The starting design is a helical minibinder of 93 residues, modelled against the DNA-binding transcriptional regulator BolA. All the structures and binding effects here are computed, and none has been measured.

Target sequence: MSVTQEIADRLEEAFAPSELSVVDDSESHRGHGGYREGGESHFNVKIRSAHFKGLNRVARHRAVHGALGPDLIGRIHALALDLDV

Starting binder: QSLFEEMHQVIKKDPIVEAELKKKGKAKGYSDEEAQRGVASTVKRLLKIIVKGVNAEARGEIPENLAIIESSPVMLALYRFVKTVVFHYRANQ

Computed backbone of the complex, before any changes:
Amino acid sequence: MSVTQEIADRLEEAFAPSELSVVDDSESHRGHGGYREGGESHFNVKIRSAHFKGLNRVARHRAVHGALGPDLIGRIHALALDLDV
Amino acid sequence: QSLFEEMHQVIKKDPIVEAELKKKGKAKGYSDEEAQRGVASTVKRLLKIIVKGVNAEARGEIPENLAIIESSPVMLALYRFVKTVVFHYRANQ
Repeated sequence: MSVTQEIADRLEEAFAPSELSVVDDSESHRGHGGYREGGESHFNVKIRSAHFKGLNRVARHRAVHGALGPDLIGRIHALALDLDV
Repeated sequence: QSLFEEMHQVIKKDPIVEAELKKKGKAKGYSDEEAQRGVASTVKRLLKIIVKGVNAEARGEIPENLAIIESSPVMLALYRFVKTVVFHYRANQ
């Protein structure tokens, strides 16, 4: 299973989002730190979920990182998040 | 409240981070109670180190504290979390 699909699966399960986009953006970072052959190092995630209600900006980011877990987070170099209700 | 303080408040209460820091404190000879009392201040010190590393990476440099960052999966994940937050809010100022 790809890292992209693992991210999507964990976020669907944790947040039941009304919108979810997980895009591997590794090629736009070729030649930068953290790039690796085969891609899947840099991800842009857009997520909209009622689960973010009542969480401040930092708590929303932490909830996403908690849902992905340290094993998956350690396998990617960069994660850009667009989080809202 | 500053971005740094917001991160500190979230991280110091995270049960995964708390357990990791107690484990490290006990490895240094602290009791459970001693390690627990030190969690918030230890998180603050680590957060300063991590922010330095994130800023170095933003400049295209290798963090000088790489050994701490890579010391465990929990520490690496914490670095990634801080990096995500810092890059997001610096870019959206």

The binder's fifth helix lies along BolA, with F81 resting against target H61, R62 and H65, and R80 hydrogen bonding to the backbone of target I76. The first helix and the loop after it add salt bridges, from binder E6 to target R57 and from binder D14 to target R62. Each trial alters the best design so far, the incumbent, and is judged against it. Residues belong to the binder unless marked as the target's.

Does E6→T/V17→E/R80→L make this binder stickier to the target?

Prediction: No, far less sticky, and no reliable pose emerges. Threonine cannot replace E6's salt bridge to target R57, and leucine's side chain cannot donate R80's hydrogen bond. V17 only grazed target R62. With the changes made together, the blame cannot be divided.

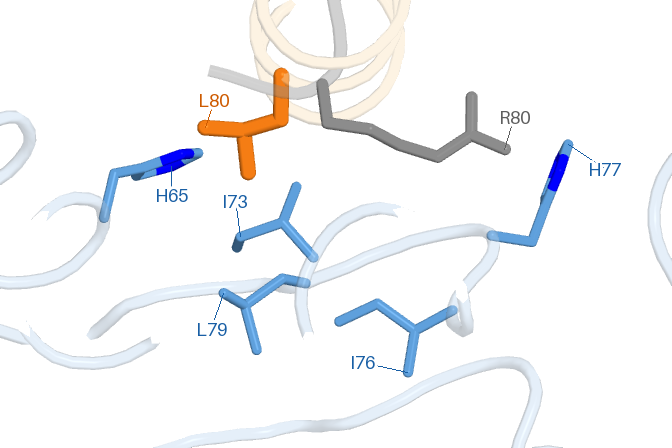
R80→L near target I73, I76 and H77, with the old side chain in gray, the new one in orange and target residues in blue. Each close-up shows one of several predicted models, with close polar atoms joined by dashes; the text follows the consensus of the predictions, so the two can differ.

If we make E6→Q, do we lose affinity?

Prediction: Yes, computed affinity falls sharply, and the binder's placement becomes uncertain. E6 pairs with target R57 and leans on target V58. Glutamine has nearly the same shape but is neutral, which suggests that the negative charge matters here.

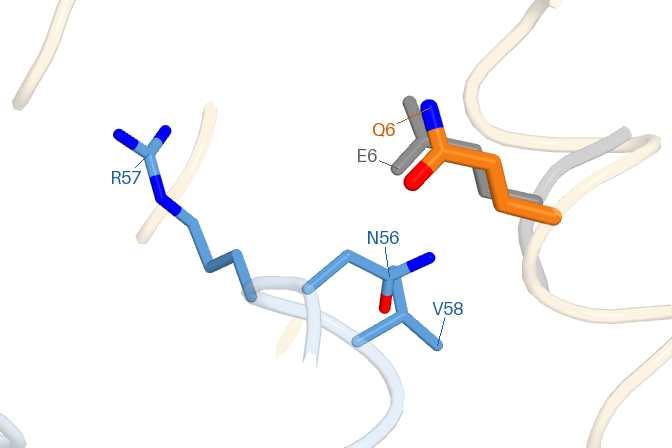
E6→Q beside target N56, R57 and V58.

Is I11→L bad news for binding?

Prediction: No, it's good news for modelled binding. I11, in the first helix, has no lasting contact with BolA, whereas leucine rests against target R62. Branching farther from the backbone may help it reach the arginine's hydrocarbon stem.

Elsewhere, V74 meets target P70, and R80 adds hydrogen bonds to the backbone of target I73 and G74. The bonds from E57 and K83 to target H77, and from T84 to target H65, drop away. This variant becomes the incumbent.

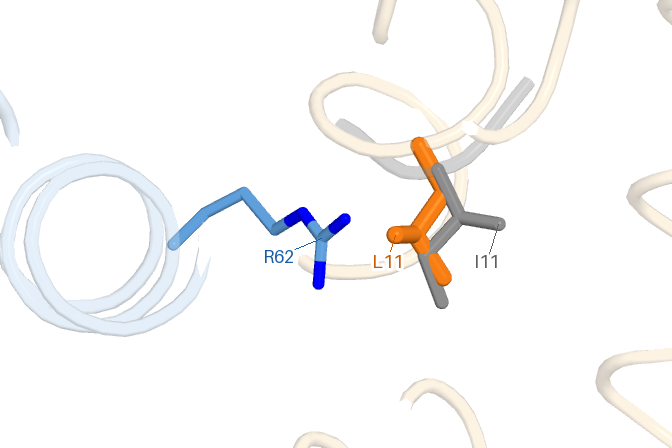
I11→L next to target R62.

True or false: relative to the incumbent, D14→E/F81→V/T84→Y would favor binding.

Prediction: False; it is expected to disfavor binding strongly, and it yields no dependable pose. Glutamate lengthens the partner of target R62, valine offers much less surface than F81's ring, and tyrosine adds bulk where T84 meets target L81. Any of these could spoil the fit.

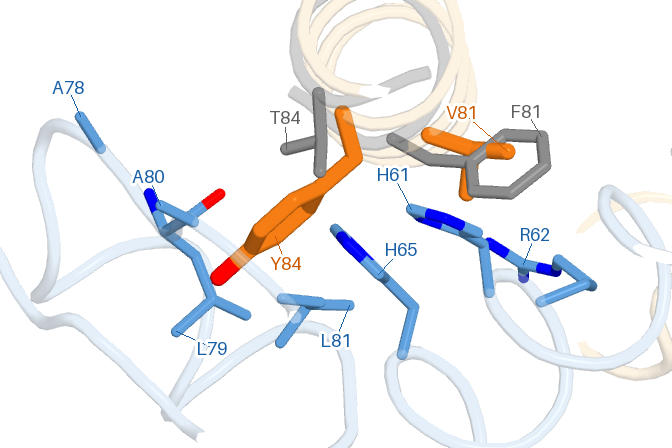
T84→Y and F81→V, laid onto the earlier design's pose, near target H61, R62, H65 and L81.

Could L11→R/K83→I/H88→N weaken the interaction?

Prediction: Yes, it likely weakens it a great deal, with no convincing placement for the binder. Arginine brings a positive charge to where L11 touched target R62, so repulsion is plausible. Asparagine may lose H88's packing against target H61, while K83 had only a glancing contact with target H77.

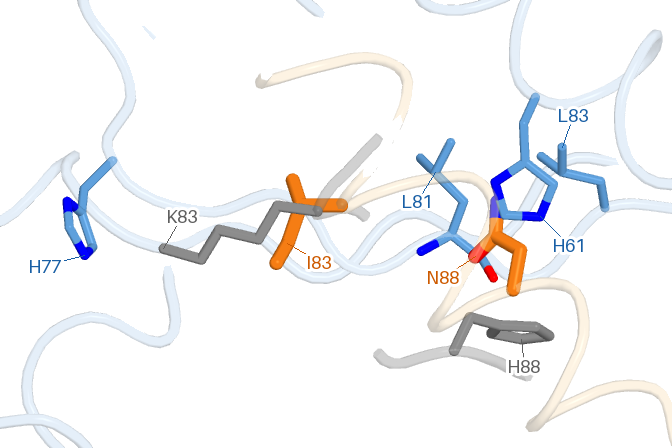
H88→N and K83→I, overlaid on the earlier pose, with target H61, H77 and L81.

Should the L3→R/R80→K/K83→E variant bind worse than the incumbent?

Prediction: Yes, far worse, and its pose is too uncertain to read. L3 brushed target R57 and V58, where another arginine might be repelled. Lysine alters the group bonding to the backbone of target I73, G74 and I76, and glutamate reverses the charge beside target H77. This trial cannot separate those effects.

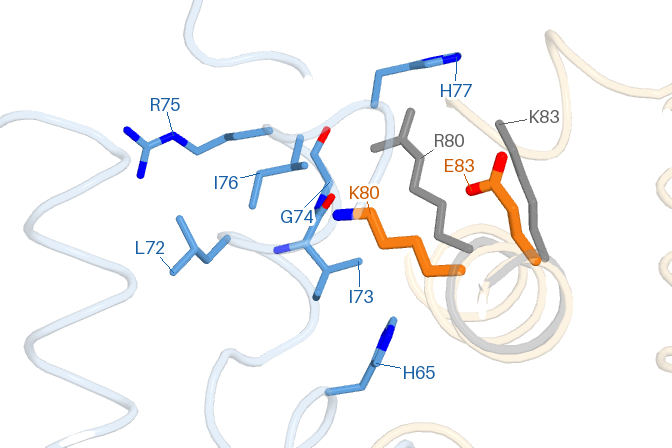
R80→K and K83→E, placed on the earlier pose, near target I73, G74, I76 and H77.

Does F81→N make the binder stickier?

Prediction: No, much less sticky, with no trustworthy pose. F81 sits in the middle of the fifth helix's binding face, against target H61, R62 and H65. A small, polar asparagine probably cannot cover those histidine rings and the arginine stem as a broad aromatic ring does.

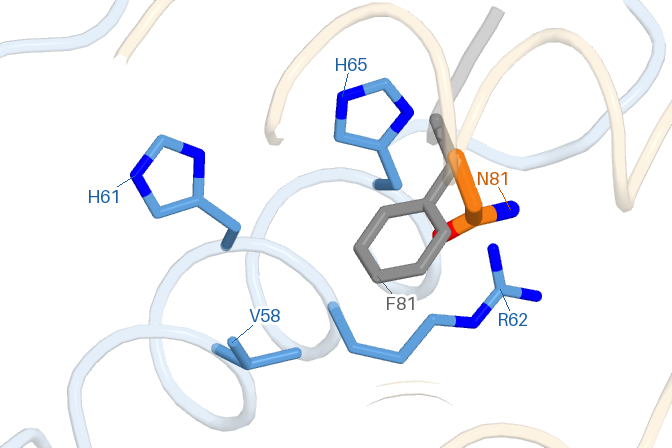
F81→N, superimposed on the earlier pose, facing target V58, H61, R62 and H65.

If we make R80→S/T84→L/Y89→W, do we lose affinity?

Prediction: Yes, modelled affinity drops steeply. Serine hydrogen bonds to target H65 but gives up R80's hold on the backbone of target I73, G74 and I76. Leucine at 84 trades target L81 for target H61, H65 and L79, while tryptophan keeps Y89's contacts with target R57 and H61. L11, V74 and A77 also lose packing. The new contacts apparently fail to make up for the old.

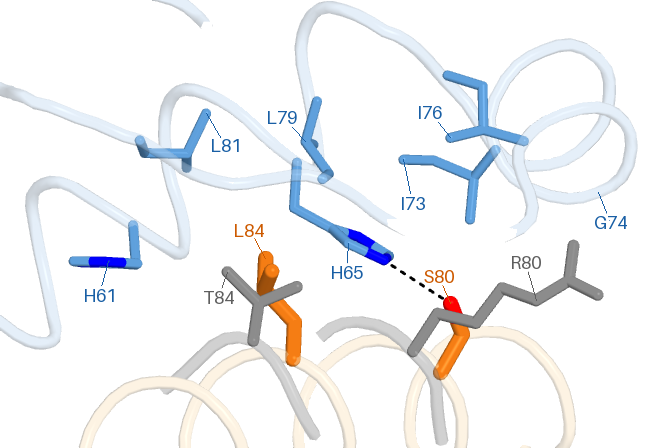
R80→S and T84→L among target H61, H65, I73, I76 and L79.

Is D14→E bad news for binding?

Prediction: Yes, very bad news for computed binding. This loop residue keeps both its packing and its salt bridge with target R62, so its own contacts do not explain the loss. The extra methylene may nudge the binder out of position: L11, V74 and A77 lose touch with target R62, P70 and I73 respectively, although F81, K83 and T84 gain contacts.

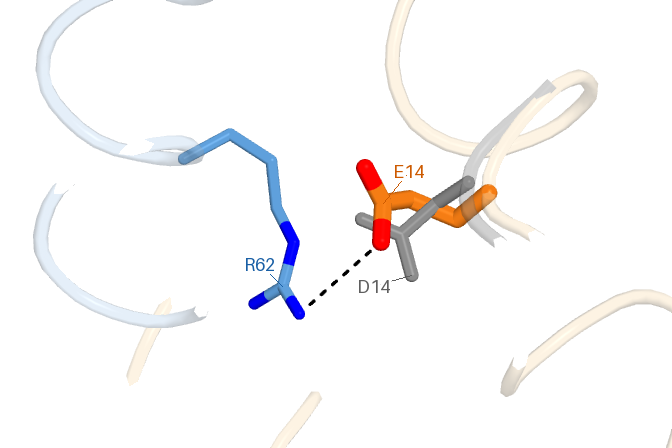
D14→E alongside target R62.

True or false: I50→M/K83→R/Y89→E would favor binding over the incumbent.

Prediction: True, and this variant takes over as the incumbent, with L11 retained. Y89 lay against target R57 and H61; glutamate stays against that arginine and adds a salt bridge to it. R83 turns a faint contact with target H77 into packing and a backbone hydrogen bond. Position 50, in the third helix, makes no sustained contact before or after. The new charge pair is an appealing explanation, but it is not tested alone.

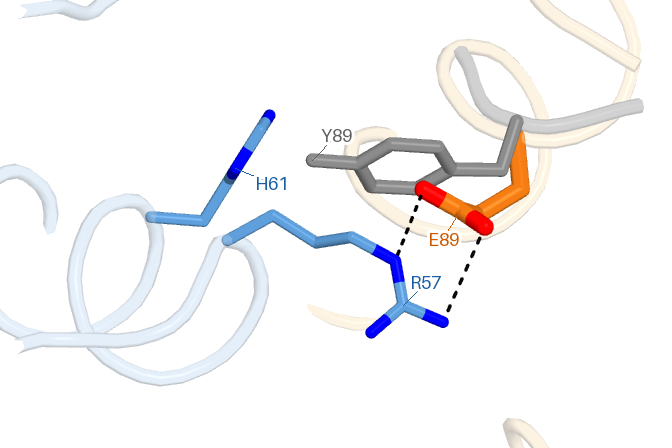
Y89→E beside target R57 and H61.

Could L11→I/M75→L/A77→Q weaken the interaction?

Prediction: Yes, it is expected to weaken it greatly. Isoleucine does reach target R62 this time, and position 75 stays off the interface. A77 fitted against target P70 and I73; glutamine keeps the proline contact and bonds to its backbone, but loses the isoleucine. V74 and R80 lose contacts in the same area, while packing grows around target R57 and V58. Crowding at 77 could be tilting the binder, though the other changes may contribute.

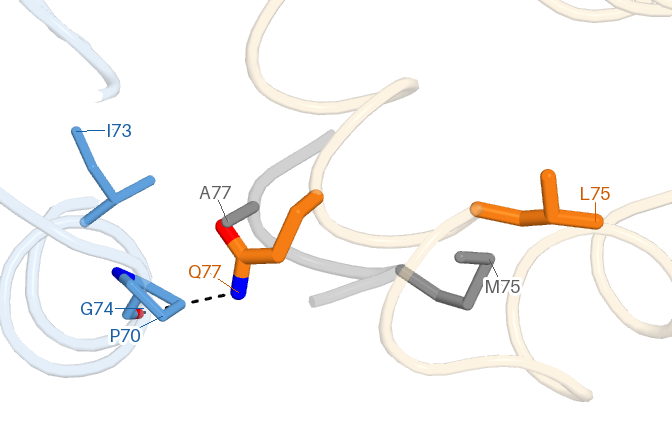
A77→Q and M75→L, with target P70, I73 and G74.

Should the L76→A variant bind worse than the incumbent?

Prediction: No, about the same. L76 only skims target G74, and alanine makes no regular contact, so this side chain seems to contribute little. R80 also loses its bonds to the backbone of target I73 and G74, at no evident cost. The incumbent keeps L76.

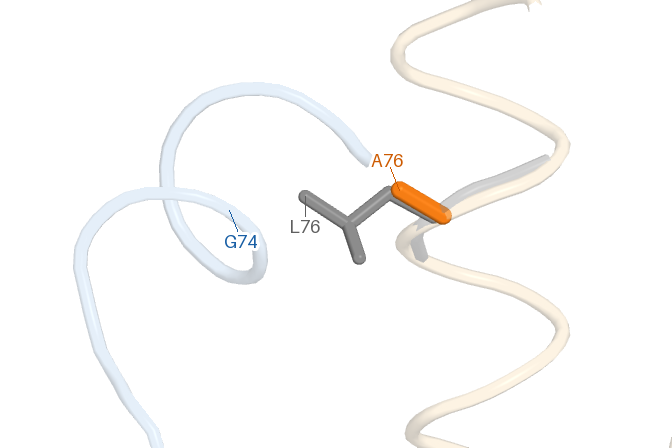
L76→A near target G74.

Does E6→N make the binder stickier?

Prediction: No, far less sticky. Asparagine still touches target V58, but the salt bridge to target R57 is gone. E89 stops packing against that arginine as H88 starts to. As with glutamine, a neutral amide appears to be a poor substitute for the acid.

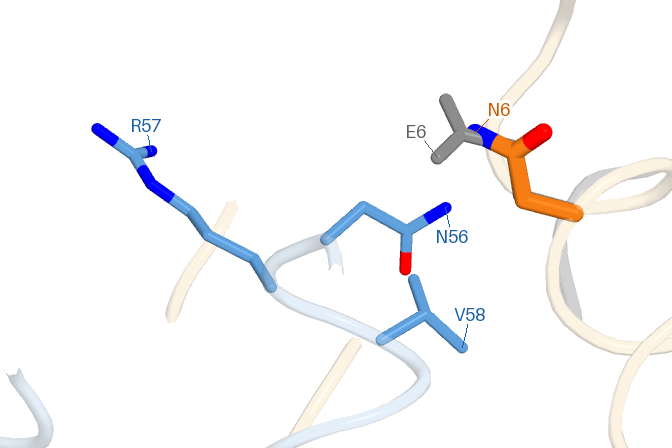
E6→N with target N56, R57 and V58.

If we make R80→K, do we lose affinity?

Prediction: No, we gain modelled affinity, and K80 joins the incumbent. Lysine keeps the hydrogen bonds to the backbone of target I73, G74 and I76 and still rests on target I73, shedding only the packing against target G74. Its compact ammonium group may suit the carbonyls at the end of this target helix, though the contacts alone do not explain the gain. The earlier setback with K80 probably came from its companions, L3→R/K83→E, or from the different background.

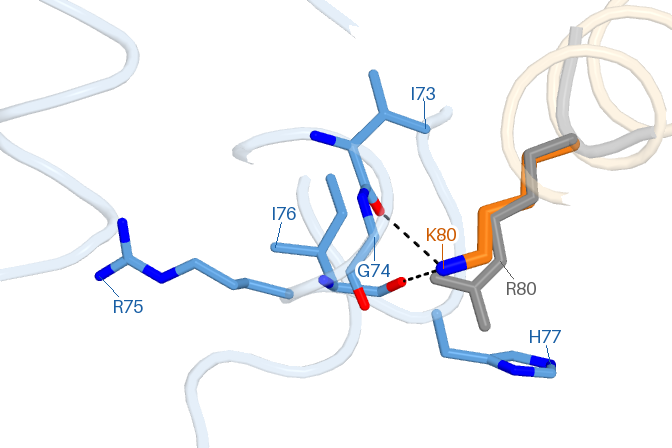
R80→K beside the target stretch from I73 to H77.

Is R83→K bad news for binding?

Prediction: No, neither good nor bad, so R83 stays. Arginine lies against target H77 and hydrogen bonds to its side chain and backbone, while lysine hardly reaches it. Those contacts seem to be worth little, which hints that the earlier gain from I50→M/K83→R/Y89→E owed more to the other changes.

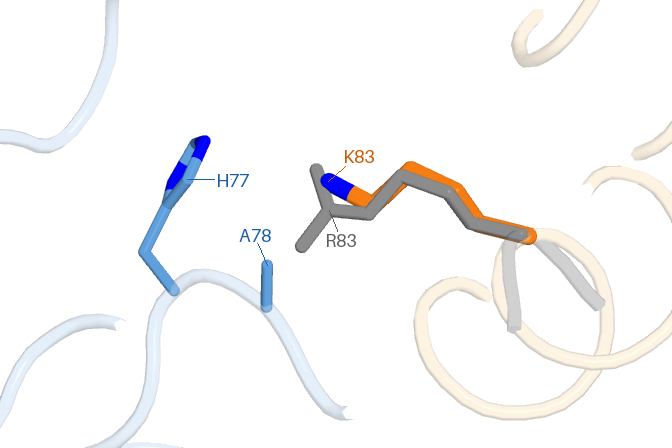
R83→K next to target H77 and A78.

True or false: relative to the incumbent, E6→W would favor binding.

Prediction: False; modelled binding is far poorer. The binder adopts a different pose, with tryptophan against target R62 and G66 instead of the glutamate's partners, target R57 and V58. Losing the charge again seems costly, and the bulky ring may encourage the shift.

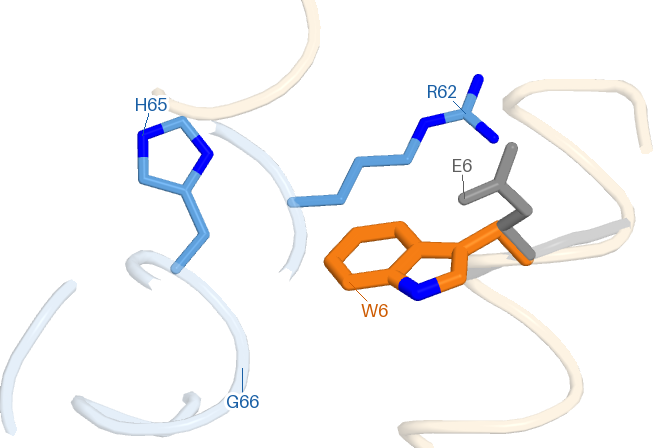
E6→W near target R62, H65 and G66, with the old binder laid onto the new pose.

Could I16→V weaken the interaction?

Prediction: Unlikely; it should stay similar. I16, in the second helix, touches target P70, whereas the shorter valine merely grazes target R62. M7 picks up a contact with target V58, which may offset a small loss. The incumbent keeps I16.

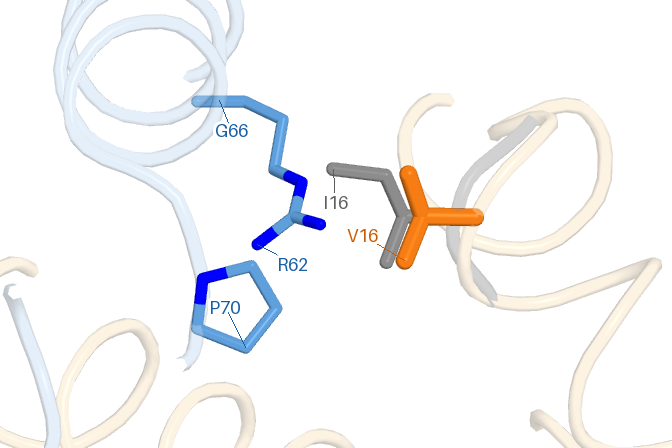
I16→V with target R62, G66 and P70.

The best design overall carries I11→L/I50→M/R80→K/K83→R/Y89→E. It is predicted to bind far better than the start, and its interface is modelled with confidence.

Final binder: QSLFEEMHQVLKKDPIVEAELKKKGKAKGYSDEEAQRGVASTVKRLLKIMVKGVNAEARGEIPENLAIIESSPVMLALYKFVRTVVFHERANQ

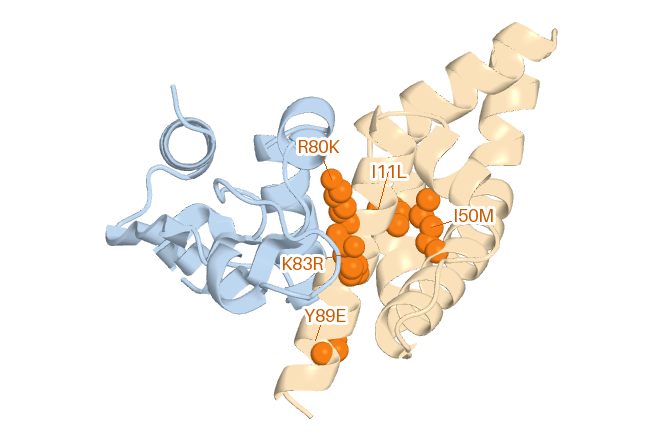
The whole final complex, with the target in pale blue, the binder in pale orange and side chains that differ from the start as orange spheres.

So what does BolA want from a binder? The predictions favor well-placed acids opposite its arginines: glutamate at 6 for target R57, and the shorter aspartate at 14 for target R62. Another glutamate at 89 also pairs with target R57, although its benefit is seen only alongside other changes.

They also favor an aromatic ring, phenylalanine, at 81 against target H61, R62 and H65, leucine at 11 against target R62, and a positive hydrogen bond donor at 80 for the backbone of target I73, G74 and I76, with lysine ahead of arginine. Keeping the small A77 and T84 looks prudent, but that evidence comes only from combined changes. Positions 16, 76 and 83 tolerate the smaller side chains tried singly there.

The changes to avoid, by these predictions, are removing the charge at 6, lengthening the acid at 14 and replacing the ring at 81 with a small polar group. At positions 6 and 14, even a swap that looks conservative carries a large predicted cost.